Scientist: The target is a HicB family antitoxin of a type II toxin-antitoxin system from Acidobacteriota, possibly just one domain: MKNHVFNIVVEEDEHEDGRPAFRAYCPALESMGAATWGDTREEAIKHIGEVLHIIVDELSEEGKEIPPDALISSTRSSAVSVSV

The starting nanobody, numbered sequentially along its chain, is: QVQLVESGGGLVQAGGSLRLACIASGRFAYRHAVAWFRQAPGKEREFVAAISASGDTTYYGESVKGRFTISRDNAKNTVYLQMNRLKPEDTAVYFCAATRILYRSSLSERHLAFWGQGTQVTVSS

Folding the sequences together gives this model.
């Protein structure tokens, strides 16, 4: 089992009714749909982790590697770990 | 990547019915949840309906509950929106959009990763 630590962004957002929400996304994988949301910061982080797990599985099915810029190489980004 | 194309829009009389299709292409398109949004002139996009990748879970906006039905045929990579008892207020450009996982409560346009170009629905009185 390998752990990958992803570069993610979590930002404040709003539901349609104005209630607070959080958007979470992985910029390097946005074209594959690495964006989601949650009602709390913790929930958004959990959700983007679940989405990234799907994306990693798809990359593996195609014999492709995770783009290096999707993985943590800086201490200034939020992170989420995904086991494969 | 997923690419989405809407079809089935047109002009219909009030009380009538119309069925929109959202045809998806791209590897793994069938693994995405799909939502319909609509935008009337001068208004913001409004959530209409959503369906999970499996088709087991559906959500509807309050203004369309009981009149619209969302469904999907994954063999055709197509999601349908059956619109019954149409009203002039339903006049809008209808967009389909996709995301990886459909979480229950956060169905705004900001939460969808892929968008179609839209199809016009006009309901005359």
């Amino acid at each position: 089992m390998k752990n990958h630590v992803f570069n993610i962004v979590v930002e404040e957002d709003e539901h349609e009714d104005g209630r607070p929400a959080f958007r979470a996304y992985c910029p390097a994988l946005e074209s594959m749909g690495a964006a989601t949301w949650g009602d709390t910061r913790e929930e958004a982080i959990k959700h983007i982790g679940e989405v990234l797990h799907i994306i990693v599985d798809e990359l593996s099915e195609e014999g492709k590697e995770i783009p290096p810029d999707a993985l943590i190489s800086s201490t200034r980004s939020s992170a989420v770990s995904v086991s494969v | 990547q997923v690419q989405l194309v809407e079809s089935g829009g047109g002009l219909v009389q009030a009380g009538g019915s119309l069925r929109l299709a959202c045809i998806a292409s791209g590897r793994f398109a069938y693994r995405h949840a799909v939502a319909w949004f609509r935008q009337a002139p001068g208004k913001e996009r409004e959530f209409v309906a959503a369906i999970s990748a499996s088709g087991d879970t559906t959500y509807y906006g309050e203004s369309v509950k009981g009149r619209f039905t969302i469904s999907r045929d994954n063999a055709k990579n197509t999601v349908y929106l059956q619109m019954n008892r149409l009203k002039p207020e339903d006049t809008a450009v209808y967009f389909c959009a996709a995301t990886r996982i459909l979480y229950r409560s956060s169905l705004s346009e900001r939460h969808l990763a892929f968008w179609g170009q839209g199809t016009q629905v006009t309901v005359s009185s």

Colleague: Every structure and outcome here is predicted by computation, with nothing measured in a lab.

Scientist: The first round is A113L, in the binder's CDR3. Is it likely to strengthen binding?

Colleague: Yes, likely, so it becomes the incumbent, our best design so far. Alanine only grazes target G33, whereas leucine rests against it, presumably filling space beside a residue with no side chain.

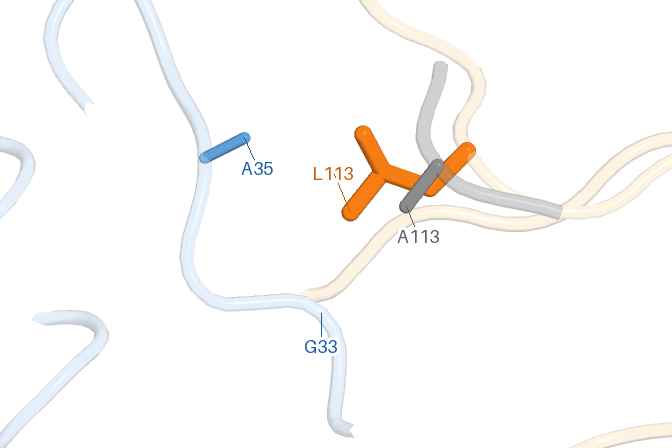
A113L near target G33 and A35, with the old side chain gray, the new one orange and target residues blue. In every panel, a dashed line is a polar contact in that particular model; the description keeps to bonds found in a majority of the models.

Scientist: Do R100L, Y103I and S105G, together in CDR3, strengthen binding?

Colleague: No, predicted binding gets much weaker, and no reliable pose emerges. In the incumbent, R100 forms a salt bridge with target E58, hydrogen-bonds to the M32 backbone and lies against G33 and V51. Binder Y103 touches target H47 and hydrogen-bonds to E50, while S105 contributes little contact. The blame can't be divided from this round.

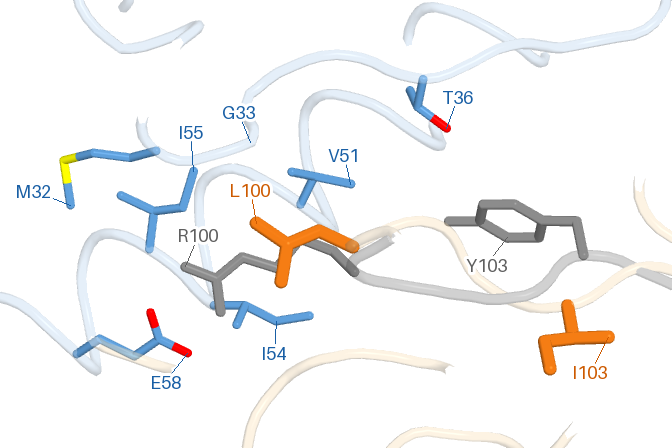
R100L and Y103I, with target residues including M32, V51 and E58.

Scientist: Is R100L alone predicted to be the better binder?

Colleague: No, predicted far worse. Leucine still meets target G33 and V51 and adds I55, but cannot bond to M32 or E58. Binder F28 also leaves target E61 and E62. Hydrophobic contact apparently cannot replace arginine's polar bonds.

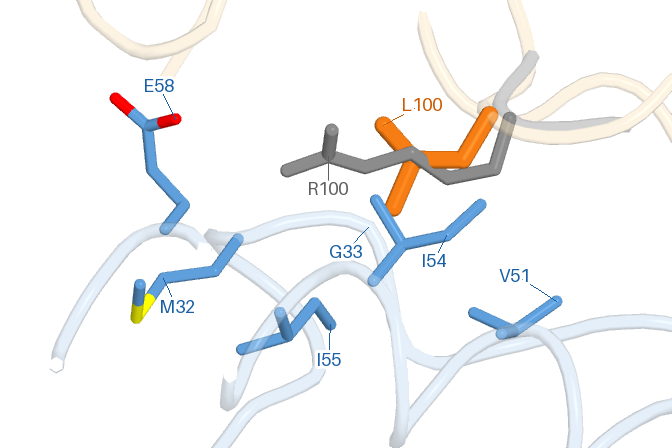
R100L amid target M32, G33, V51, I55 and E58.

Scientist: Is F114P, late in CDR3, likely to improve binding?

Colleague: No, it probably weakens it greatly. The phenylalanine's contact with target G33 disappears, and so does that of neighboring L113. Proline removes the ring and restricts the backbone, and either could unsettle this stretch.

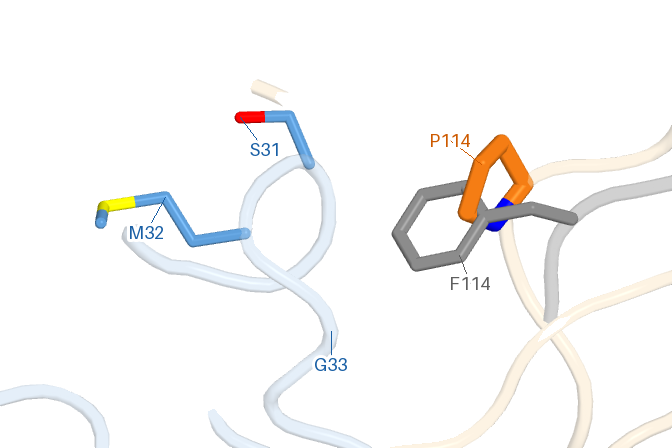
F114P beside target S31, M32 and G33.

Scientist: Does combining R31K in CDR1 with R100G and S105T tighten binding?

Colleague: No, predicted binding falls sharply, with no trustworthy pose. Binder R31 had salt bridges to target E58 and E61. Lysine retains that charge, whereas glycine removes the whole R100 side chain. I suspect the latter, but the mutations aren't separated.

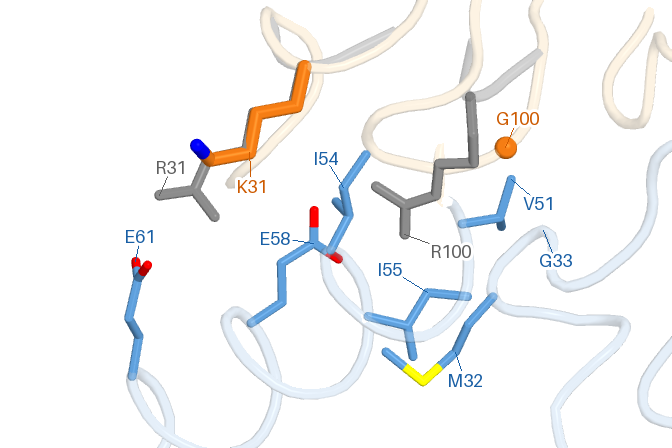
R100G and R31K near target M32, E58 and E61, with the variant laid onto the earlier design's pose.

Scientist: Is the variant with Y103S, S106Q and F114T in CDR3 predicted to bind better?

Colleague: No, predicted worse. Position 103 trades target H47 and E50 for contact and a hydrogen bond with W37. Position 106 leaves W37 and just brushes H15, and 114 loses G33. Binder I101 also comes away from target E50 and I54. The hold on that helix seems to loosen, though no single mutation can be blamed.

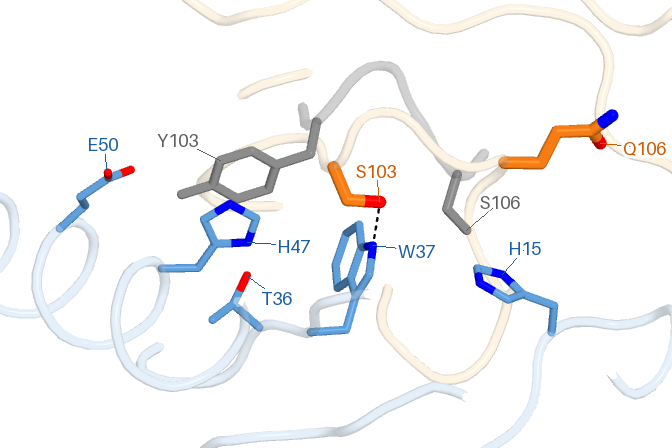
Y103S and S106Q with target H15, W37, H47 and E50.

Scientist: Is F28Q in CDR1 likely to strengthen binding?

Colleague: No, probably neutral, so F28 stays. Phenylalanine lies along target E58, E61 and E62. Glutamine gives up E61 but hydrogen-bonds to E62, while binder R31 loses its salt bridge to E58. This acidic patch seems to accept either side chain.

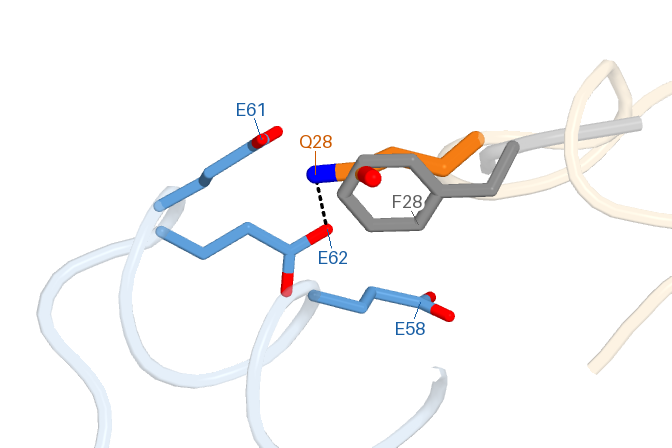
F28Q beside target E58, E61 and E62.

Scientist: Does R100H make binding stronger?

Colleague: No, binding is predicted to weaken. Histidine sits against target I54, I55 and E58, hydrogen-bonding to E58, but the salt bridge and the M32 backbone bond are gone. Being shorter and mostly uncharged, it probably can't span the site as arginine does.

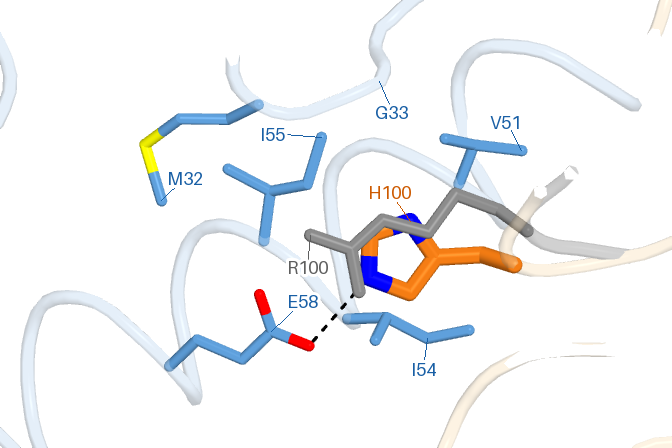
R100H among target M32, I54, I55 and E58.

Scientist: Is H111F, in CDR3, predicted to be the better binder?

Colleague: Yes, predicted better, and it becomes the incumbent. Histidine touches target W37, while phenylalanine reaches both W37 and H15. A less polar ring plausibly suits these aromatic strand residues. Elsewhere, binder R104 gains a salt bridge to target E43, and Y103 a hydrogen bond to the H47 backbone.

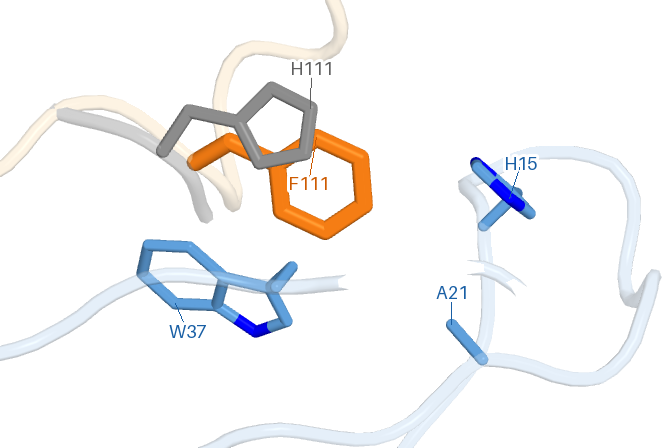
H111F near target H15, A21 and W37.

Scientist: On this new incumbent, is R100L likely to help binding?

Colleague: No, it probably weakens it severely. Leucine touches target G33 and I55 but again forfeits the bonds to M32 and E58. The gain at 111 doesn't appear to cover that loss.

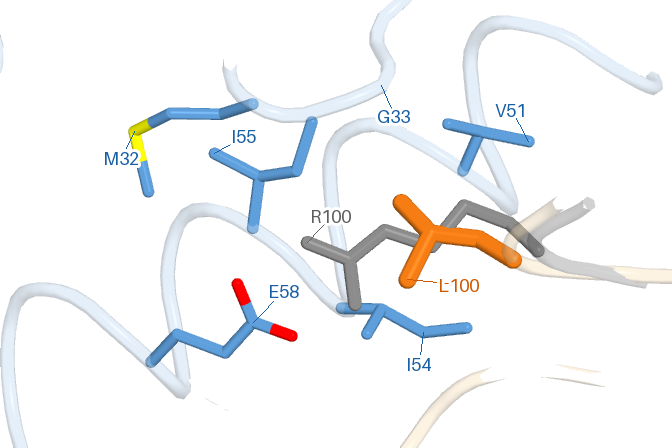
R100L with target M32, G33, I55 and E58.

Scientist: Does L113F strengthen binding?

Colleague: No, predicted binding gets weaker. Leucine now contacts target G33 and W37, and phenylalanine swaps W37 for A35. The salt bridges from binder R31 to E58 and R104 to E43 also go. Since leucine beats alanine too, the spot seems to prefer intermediate bulk.

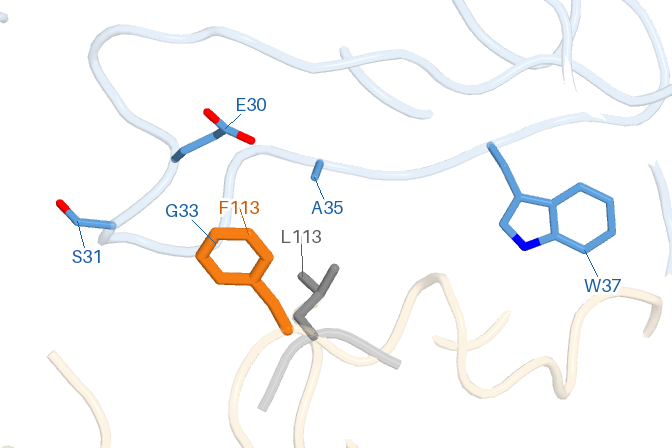
L113F near target G33, A35 and W37.

Scientist: Is the variant with T99I, S106L and E109P, all in CDR3, predicted to bind better?

Colleague: Yes, predicted better, and all are carried forward. Positions 99 and 106 had no stable target contact, and both now lean on W37. Proline keeps touching target E16 without glutamate's like charge. Binder S105 gains a hydrogen bond to target D39, though some polar bonds elsewhere lapse. Covering the tryptophan and easing repulsion could both help, but credit belongs to the set.

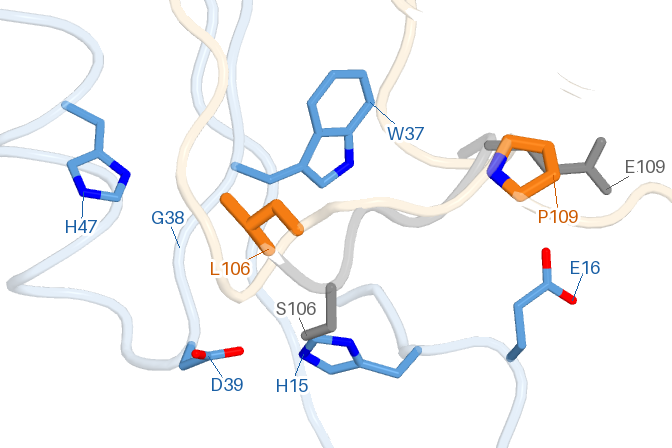
S106L and E109P near target E16 and W37, with the old binder laid onto the new pose.

Scientist: Are Y30H in CDR1, R100L and S108G in CDR3 likely to strengthen binding together?

Colleague: No, they probably weaken it greatly, and the pose becomes uncertain. Binder Y30 had no lasting contact, while S108 had a hydrogen bond to target E16 that glycine's missing side chain couldn't supply. R100L is the natural suspect, given its earlier results alone.

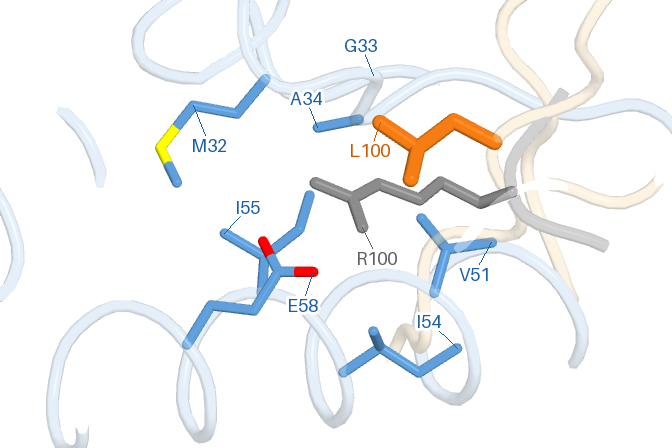
R100L near target M32, G33 and E58, with the variant laid onto the earlier design's pose.

Scientist: Does H32F in CDR1 improve binding?

Colleague: No, predicted binding stays about the same, and the incumbent stands. Histidine has no regular target contact, and phenylalanine only skims target M32. Binder R31 picks up target I54, apparently to little effect.

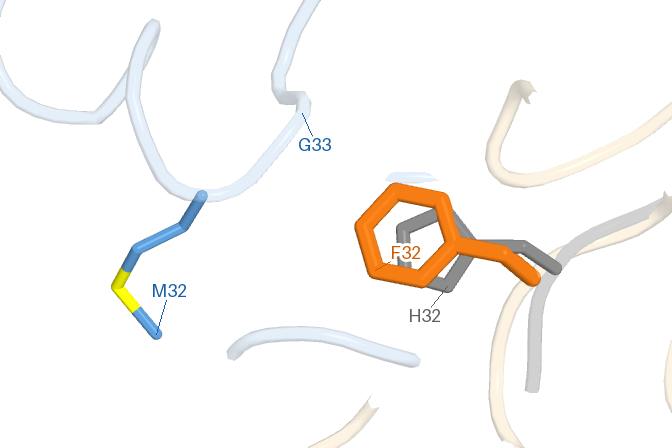
H32F near target M32 and G33.

Scientist: Is L102I, in CDR3, predicted to be the better binder?

Colleague: No, predicted worse. Neither side chain holds a target contact, so any effect is probably indirect, perhaps through isoleucine's branching near the backbone reshaping the loop. Despite gains elsewhere, binder I99 loses target W37, S105 loses D39, and R110 stops lying against E14.

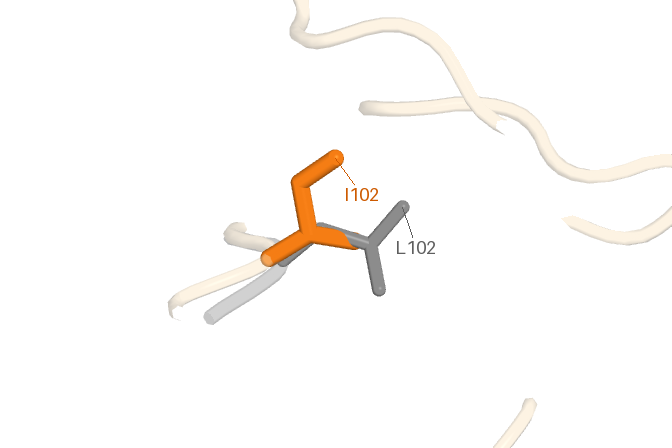
L102I, with no target residue close enough to be drawn.

Scientist: Is Y30H by itself likely to strengthen binding?

Colleague: No, probably neutral, so it isn't kept. Neither ring engages the target consistently, which suggests this mutation wasn't what hurt the earlier combination.

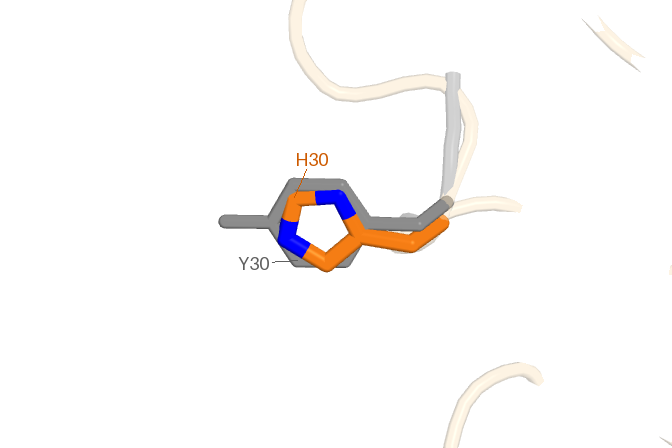
Y30H, with no target residue near enough to show.

Scientist: Do S105A, F111Y and F114S in CDR3 strengthen binding?

Colleague: No, predicted binding gets far weaker, and the pose shifts. Alanine loses the hydrogen bond to target D39, and serine loses G33. Tyrosine keeps W37 but leaves H15 and A21 for R23, A35 and T36, hydrogen-bonding to D13. Binder R27 also loses its salt bridge to target E62. Any of these mutations could contribute.

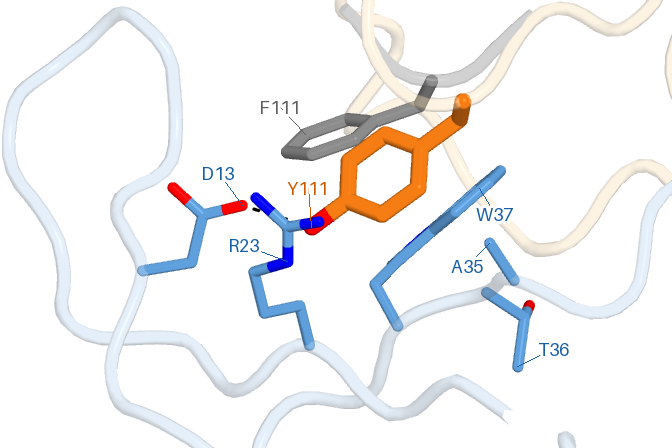
F111Y with target D13, R23, A35, T36 and W37, the old binder laid onto the new pose.

Scientist: Is R100Q predicted to be the better binder?

Colleague: No, predicted far worse. Glutamine preserves the bond to the target's M32 backbone and the contacts with G33 and V51, but not the E58 salt bridge. That points to the charge pairing as crucial, and fits histidine, which still bonds to E58, suffering less.

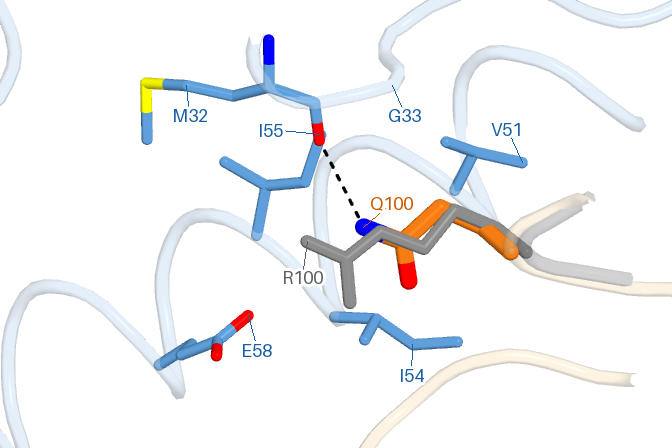
R100Q among target M32, G33, V51 and E58.

Scientist: Which design comes out best overall?

Colleague: The one carrying T99I, S106L, E109P, H111F and A113L. It is predicted to bind far better than the start, with a confidently modelled interface: QVQLVESGGGLVQAGGSLRLACIASGRFAYRHAVAWFRQAPGKEREFVAAISASGDTTYYGESVKGRFTISRDNAKNTVYLQMNRLKPEDTAVYFCAAIRILYRSLLSPRFLLFWGQGTQVTVSS

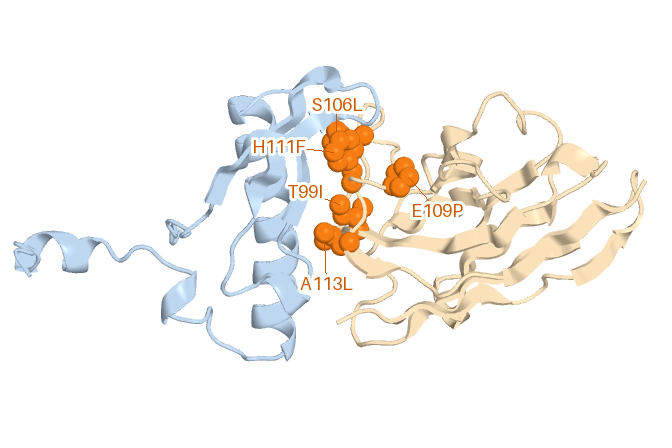
The whole final complex, target pale blue and binder pale orange, with side chains that differ from the start as orange spheres.

Scientist: So what does this target want from a binder?

Colleague: The predictions favor arginine at binder position 100, linking the target's M32 backbone to E58. Along the target's helix, I101 meets V51 and I54, Y103 hydrogen-bonds to E50, and R31 and R27 pair with E61 and E62, though none of these four is tested alone.

They also favor hydrophobic side chains around target W37 and G33: phenylalanine at binder 111 and 114, leucine at 113, and I99 and L106, which arrive as a set with P109. At the acidic edge, binder R110 pairs with target D13, S108 bonds to E16, and S105 to D39.

Binder positions 28, 30 and 32 tolerate the swaps tried. The predictions argue against replacing R100 or F114, enlarging L113 to phenylalanine, or changing L102 to isoleucine, even though that residue has no steady hold on the target.